Side-chain substitutions in a nanobody against a PilZ domain-containing protein

The target was a PilZ domain-containing protein from Nitrospirota: MNRHASTVRGSERSDEVTENERRGRRVDLSCRVFFFGKDDFEGEAVLVDVSTGGCQISTSETIAVGALLKLSIFLPDHKWPMRVDEVIVRWAQDGRYGIEFTSIRLAQRERLRALVMKGKG

The starting nanobody, numbered sequentially rather than by an antibody scheme: DVQLVESGGGLVQAGGSLRLSCAASGFTFSDYLMYWGRQAPGKGREWVSFILRRGRGAAYASSVKGRFTISRDNAKNTLYLQMNNLKPEDTALYYCAKFDFNVGPDEDSWGQGTQVTVSS

In silico complex, binder last:
């Protein structure tokens, strides 16, 4: 393991999956989210909170429970938005939607882990 | 074969305007998010603006919000960036890119870039 590597090594280890990734720890944020589904379904939402395993968003758009989407999430930790290539909508209540990340690249999960560990980053 | 060709860059005085274009081919343009990135000398590449598939919504980096406007013409397979009130810190090589949710930004399809130089 590199102690202070500034150079990218192959993919990060799978042991990066931790309890934080099970949605136990959440950070409240008010950031923009764009969602994308089948048949040109797309829209904008506000991020309510995020964990390593999912997020809650708020939007006036109607999204079906069980919908499979892609997300682009603008977080304060980087200039680049975070990409999540598959999520599922688990619940809907009063314009809020609970979302589970079902396919997310290792680099983006590491980004979330760092953000969640810092708290209100 | 994905091709993205940027144009419209040049030398401009601070406070001036430029309009960049990006001609796209080799894919169904209207099916993809499109975005602009830029790279200033000695810095890493950063995103500037992106636009939804139908052009109904857009996002901007805080450094350009209110000055830059992204748009697209799906009938012409062309992405645009209108840049107003340009500043010396906007000097960079500007690239258009096809957004791919399955990869990071470095692995997106990028054009060759068009140079924008803003003199004081």
């Amino acid at each position: 393991m590199n102690r202070h590597a500034s150079t990218v090594r192959g993919s990060e280890r799978s042991d990066e999956v931790t309890e934080n990734e099970r949605r136990g720890r959440r950070v409240d944020l008010s950031c923009r989210v764009f969602f994308f589904g089948k048949d040109d379904f797309e829209g904008e939402a506000v991020l309510v909170d995020v964990s390593t395993g999912g997020c809650q968003i708020s939007t006036s758009e109607t999204i079906a429970v069980g919908a499979l989407l892609k997300l682009s999430i603008f977080l304060p930790d980087h200039k680049w938005p975070m990409r999540v290539d598959e999520v599922i909508v688990r619940w809907a209540q009063d314009g809020r939607y609970g979302i589970e990340f079902t396919s997310i690249r290792l680099a983006q999960r590491e980004r979330l882990r760092a953000l969640v560990m810092k708290g209100k980053g | 074969d994905v091709q993205l060709v940027e144009s419209g860059g040049g030398l401009v005085q601070a406070g001036g305007s430029l309009r960049l274009s990006c001609a796209a081919s080799g894919f169904t343009f209207s099916d993809y998010l499109m975005y602009w990135g830029r790279q200033a000398p000695g810095k890493g590449r950063e995103w500037v603006s992106f636009i939804l598939r139908r052009g109904r919504g857009a996002a901007y980096a805080s450094s350009v919000k209110g000055r830059f406007t992204i748009s697209r013409d799906n009938a012409k397979n062309t992405l645009y960036l209108q840049m107003n009130n340009l500043k010396p810190e906007d000097t960079a090589l500007y690239y258009c890119a096809k957004f791919d949710f399955n990869v990071g930004p470095d692995e997106d399809s990028w054009g060759q870039g068009t140079q924008v130089t803003v003199s004081s």

All structures and changes in binding described here were computed, not measured.

1. P105I, in the binder's CDR3, lowered predicted affinity. Proline had rested against target W80 and R83, and isoleucine reached the same residues, while binder W47 lost its packing against target K79. The local contacts did not explain the loss, although the proline ring may have helped to hold the loop in shape. The starting design remained the parent sequence.

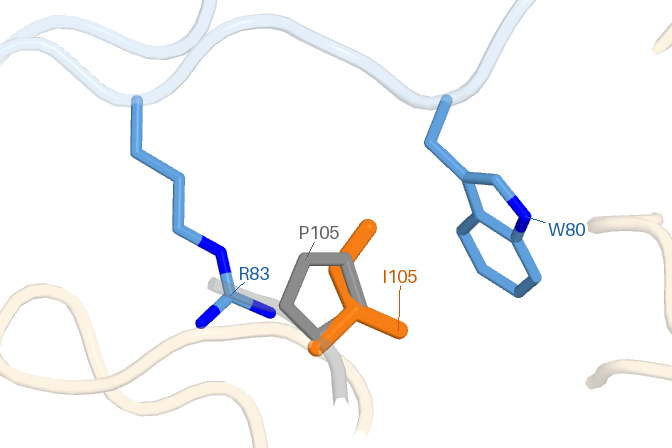
P105I beside target W80 and R83, with the old side chain in gray, the new one in orange and target residues in blue. These views use one predicted model apiece and draw its polar contacts as dashes; the text follows the consensus of the predictions, so the two can differ.

2. F99L/D108E, both in CDR3, gave a large predicted loss. In the parent sequence, F99 lay against target R83 and D108 formed a salt bridge with that same arginine. The variant could not be placed reliably on the target, so its contacts were unknown. Both substitutions preserved the general chemistry, but either change of shape might have upset the fit around R83.

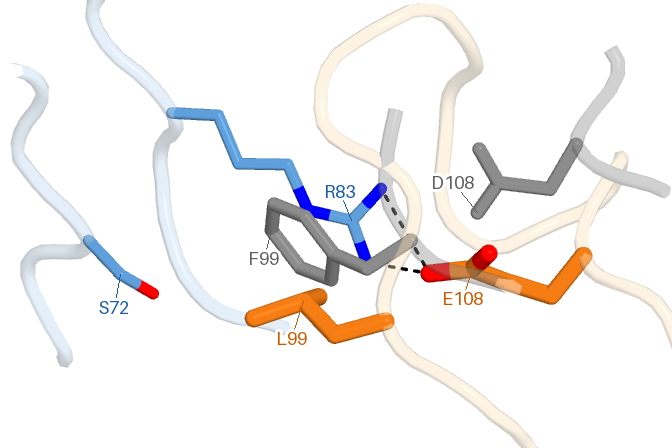
F99L/D108E with target S72 and R83.

3. With L52T, in CDR2, predicted affinity rose. Leucine had touched target F34, F36 and E42. Threonine stayed in contact with the aromatic rings and made a hydrogen bond to E42, suggesting that a small side chain with both a methyl and a hydroxyl suited this boundary between nonpolar and acidic surface. Nearby, binder F50 exchanged target F34 for P81, and binder R53 and R54 no longer leaned on target D40. L52T entered the parent sequence.

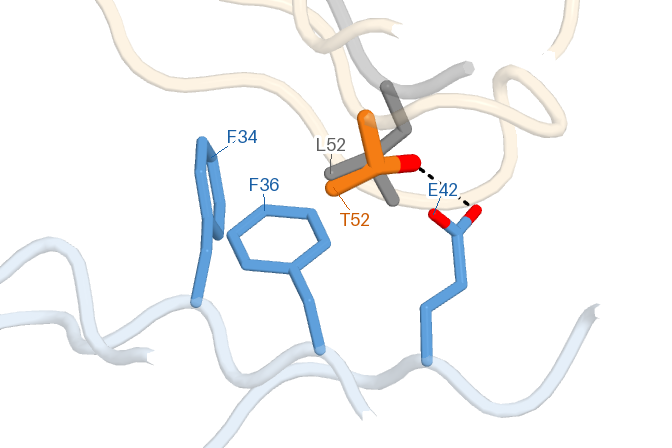
L52T with target F34, F36 and E42.

4. F101E, in CDR3, came out far behind in the prediction. The phenylalanine had nestled among target F36, K70, L71 and S72, whereas glutamate touched only K70. A carboxylate near a lysine can look attractive, but here it apparently could not replace a ring that covered a broad, partly nonpolar patch.

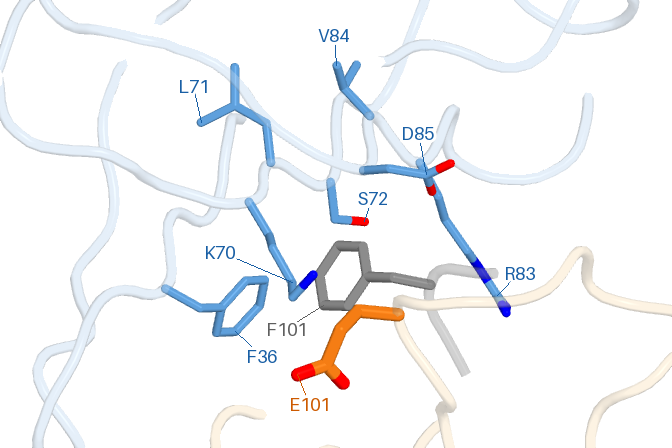
F101E among target F36, K70, L71, S72, R83, V84 and D85.

5. F99Y, in CDR3, left predicted affinity about the same. The ring still lay against target R83, and the added hydroxyl formed a hydrogen bond to target S72. Meanwhile, binder W47 lost its hydrogen bond to the backbone of target K79. A new hydrogen bond need not bring a net benefit, since both partners must give up water to form it. The parent sequence kept F99.

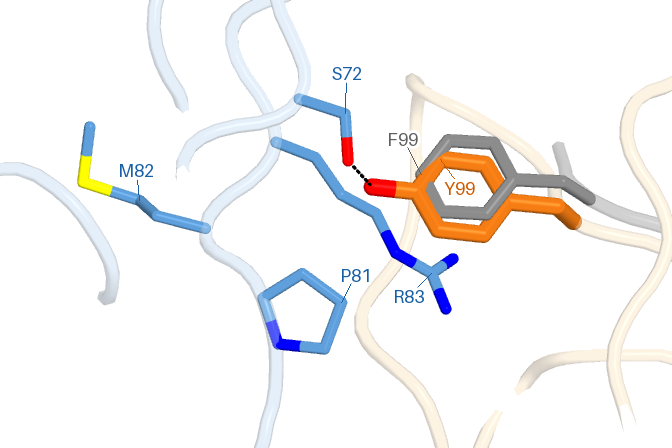
F99Y with target S72, P81, M82 and R83.

6. Y35V/N102D, spanning CDR1 and CDR3, was predicted to destabilize the complex severely. Valine, like tyrosine, contacted target W80. Binder residue 102 stayed peripheral, grazing target D85 and R105 as asparagine, and R83 and R105 as aspartate. Binder F101 lost target S72, and binder F50 shifted from target P81 to F34. Removing the large ring at 35 was a plausible cause, but this variant did not separate the substitutions.

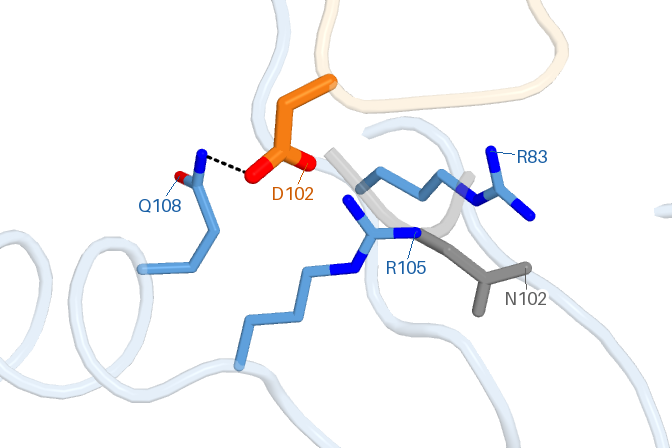
N102D with target R83, R105 and Q108, the old binder superimposed on the new pose.

7. Predicted affinity fell sharply with R56Y/F101K, in CDR2 and CDR3. Binder residue 56 made no lasting contact with the target in either form. Lysine at 101 retained target F36 but gave up K70, L71 and S72. Hydrogen bonds from binder W47 to the target K79 backbone and from the binder R53 backbone to target E42 also disappeared. In light of F101E, the missing ring was the likelier cause, though R56Y could have contributed.

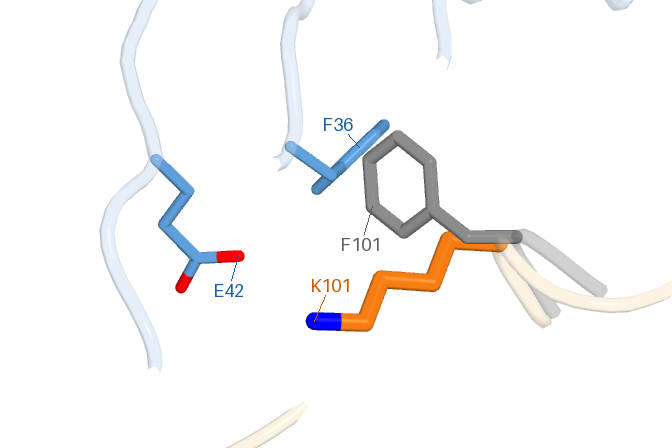
F101K with target F36 and E42, the old binder superimposed on the new pose.

8. F50P, in CDR2, produced a large predicted loss. Phenylalanine had contacted target F74, W80 and P81, while proline met F34 and F74. Binder W47 also lost its hold on target W80, P81 and the K79 backbone. New contacts elsewhere, including binder R45 against target W80, did not compensate. The ring probably supported this aromatic cluster, and proline, which lacks a backbone NH, may also have distorted the binder's strand.

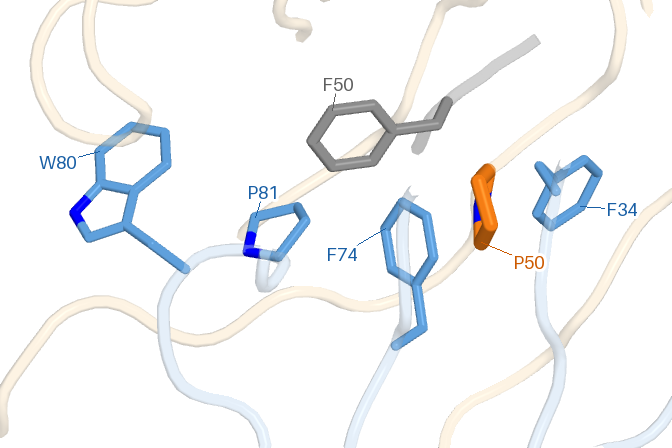
F50P with target F34, F74, W80 and P81.

9. Predicted affinity was much lower with Y35A, in CDR1. Tyrosine had pressed against target W80, which alanine scarcely reached. Binder P105 lost contact with target R83, although binder F99 picked up target P81. This substitution isolated position 35 and, consistent with the variant containing Y35V, suggested that a large side chain was needed to fill the space beside W80.

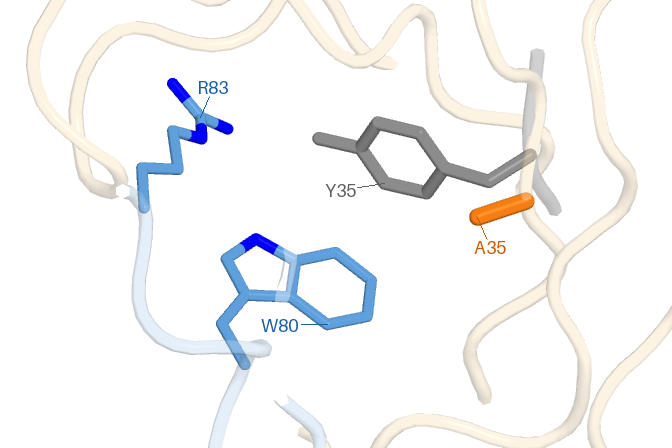
Y35A with target W80 and R83.

10. F99M/D100R, in CDR3, came out ahead in the prediction. Methionine lay along target R83 as phenylalanine had, residue 100 kept its backbone hydrogen bond to R83, and binder N102 gained contact with target D85. Flexible methionine may have fitted better, or the charge reversal may have suited a site with several acidic residues. The contacts did not settle which substitution mattered, and both were carried into the parent sequence.

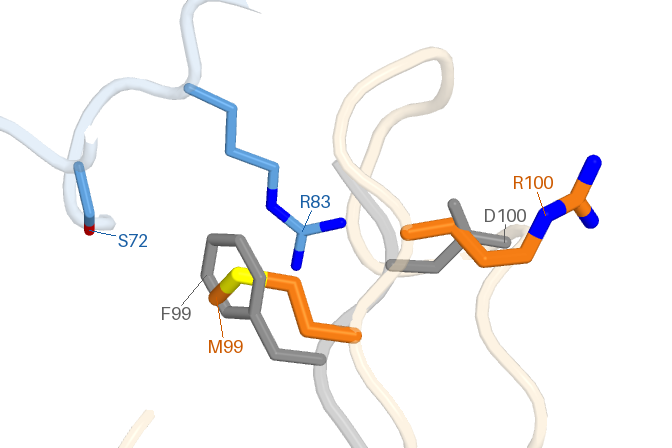
F99M/D100R with target S72 and R83.

11. F50I/F101I, in CDR2 and CDR3, caused a steep fall in predicted affinity. Isoleucine at 50 kept target F74 and added P81. At 101, a footprint covering target F36, K70, L71, S72, R83 and D85 shrank to K70 alone. Binder N102 and P105 also lost their packing against target D85 and R83, respectively. The contacts pointed toward position 101, where hydrophobicity alone seemed insufficient, but a cost from F50I could not be excluded.

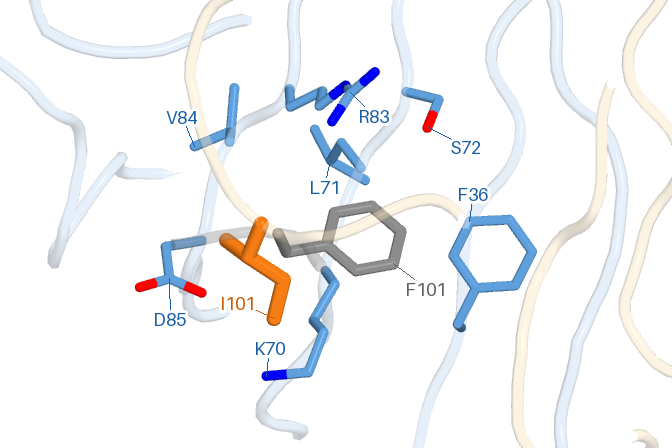
F101I among target F36, K70, L71, S72, R83, V84 and D85.

12. A58V, in CDR2, came out about level in the prediction. Both residues bonded to target R32 through the binder's backbone, an interaction that needs no particular side chain. Binder R53 lost a hydrogen bond to the backbone of target G37 without evident cost. The parent sequence retained alanine.

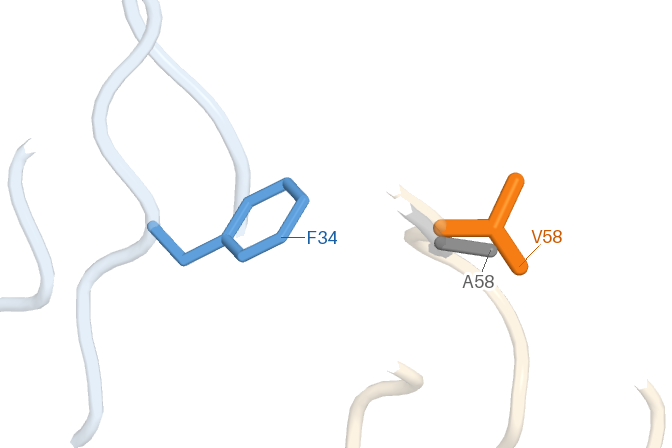
A58V with target F34.

13. A58F/V103W, in CDR2 and CDR3, came out far behind in the prediction. The backbone hydrogen bonds from residue 58 to target R32 and from residue 103 to target R83 survived, and the backbone of binder N102 gained one to target R105. However, binder F101 lost contact with R83, and binder W47 and R53 lost their bonds to the target backbone at K79 and G37. The added bulk may have shifted the interface, though neither substitution could be singled out.

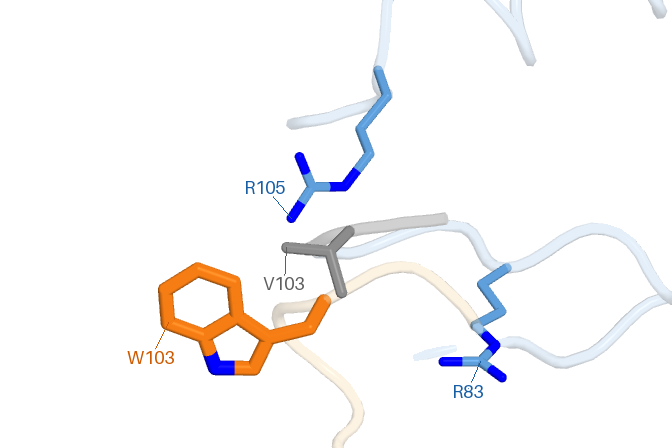
V103W with target R83 and R105.

14. L33V, in CDR1, was predicted to stabilize the complex. Leucine and valine both touched target F36, and the only change elsewhere was the loss of the hydrogen bond from binder W47 to the target K79 backbone. The contacts therefore did not explain the gain, though the shorter side chain may have fitted with less strain. L33V joined the parent sequence.

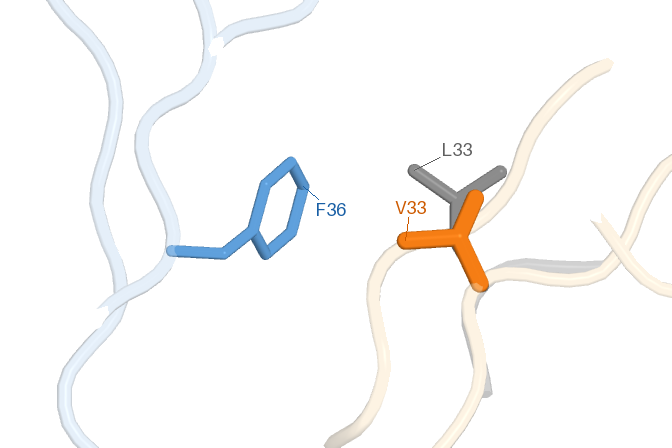
L33V with target F36.

15. With R54Y, in CDR2, predicted affinity was essentially unchanged. Tyrosine sat against target D40 and E42 as arginine had, and its backbone still bonded to E42. Binder R56 formed a new salt bridge with E42, which may have offset the removal of a positive charge beside this acidic patch. The substitution was not carried forward.

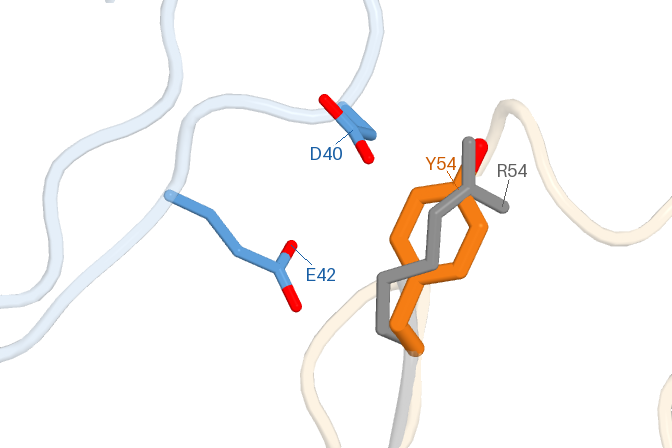
R54Y with target D40 and E42.

16. R54I/R100K, in CDR2 and CDR3, brought no clear predicted gain or loss. Isoleucine preserved the contacts with target D40 and E42, including the backbone hydrogen bond, and lysine preserved the backbone bond to target R83. The backbone of binder R56 gained a bond to E42. Together with R54Y, this suggested that position 54 relied more on its main chain than on its charge. The parent sequence stayed as it was.

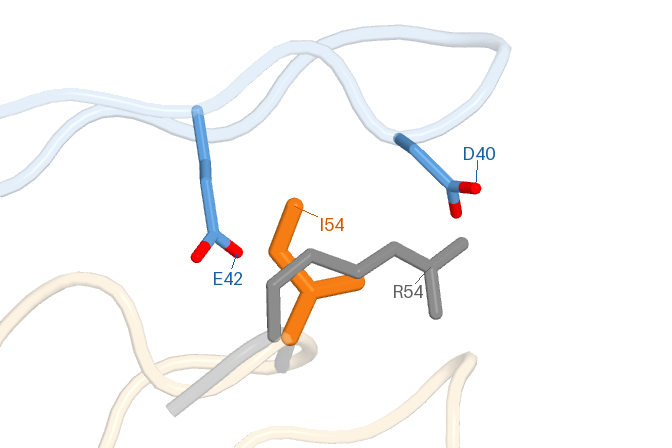
R54I with target D40 and E42.

17. Predicted affinity held roughly steady with A59Q, in CDR2. Alanine had touched target F34 and F74, while glutamine touched only F74, and binder R54 lost its packing against target D40. The position apparently had room for a longer, polar side chain but drew no benefit from it, and the parent sequence kept A59.

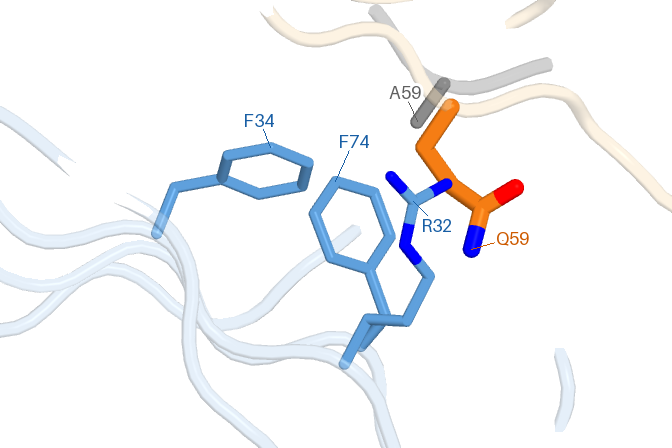
A59Q with target R32, F34 and F74.

18. F101A/N102W, in CDR3, lowered predicted affinity greatly. Phenylalanine had covered target F36, K70, L71, S72 and D85, whereas alanine only brushed K70 and D85. Tryptophan at 102 contacted target D85 and S103 and added a backbone hydrogen bond to D85, while binder P105 lost target R83. The new contacts next door seemingly could not make up for vacating the patch under residue 101.

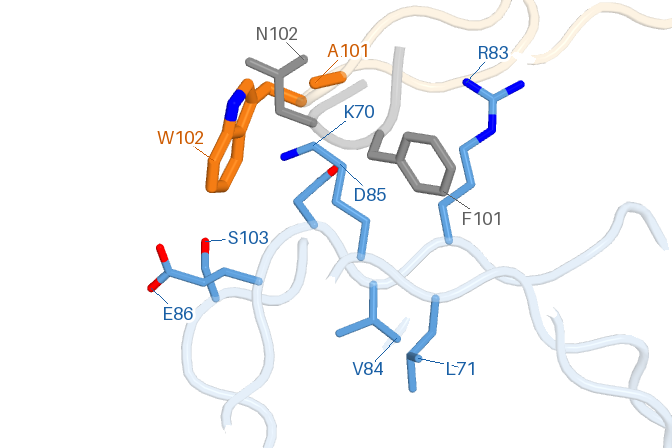
F101A/N102W with target K70, L71, R83, V84, D85, E86 and S103.

The best design overall was the last parent sequence, L33V/L52T/F99M/D100R. Its predicted affinity was far higher than that of the start, and its interface was modelled with confidence.

Its sequence was: DVQLVESGGGLVQAGGSLRLSCAASGFTFSDYVMYWGRQAPGKGREWVSFITRRGRGAAYASSVKGRFTISRDNAKNTLYLQMNNLKPEDTALYYCAKMRFNVGPDEDSWGQGTQVTVSS

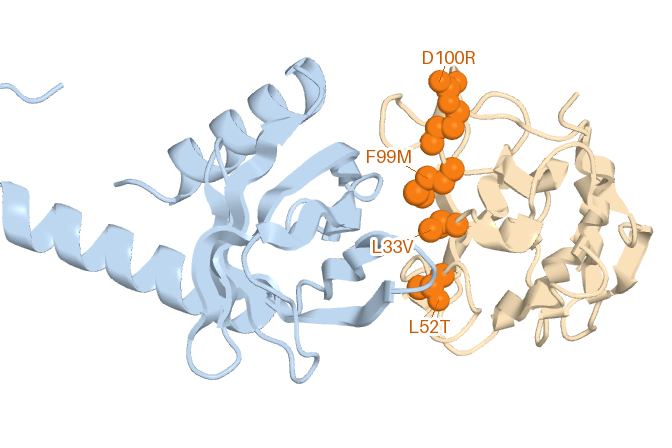
The whole final complex, with the target in pale blue, the binder in pale orange and the side chains that differ from the start as orange spheres.

The predictions favored a binder that met this target's exposed aromatic and nonpolar residues with large rings of its own. Binder F101 covered the patch around target F36, K70, L71 and S72, binder F50 and W47 engaged the region around target F74, and binder Y35 sat against target W80. Every variant that removed the ring at 35, 50 or 101 showed a large predicted loss. Beside these anchors, smaller side chains were preferred to leucine: valine at 33, against target F36, and threonine at 52, where it could also hydrogen-bond to target E42.

Target R83 was the hub for CDR3, receiving backbone hydrogen bonds from binder residues 100 and 103, packing from M99 and P105, and a salt bridge from D108. Here the predictions favored methionine at 99 together with a positive residue at 100, and proline over isoleucine at 105. Target E42 played a similar part for CDR2, including a salt bridge with binder R53, which was never varied. Binder position 54 tolerated tyrosine or isoleucine, 58 valine and 59 glutamine, all without predicted benefit.

The predictions argued against small, aliphatic or charged replacements for F101, a small residue at 35, proline at 50, the bulky pair A58F/V103W and the seemingly mild pair F99L/D108E. They favored keeping the aromatic anchors intact and adjusting the size and polarity of the residues around them.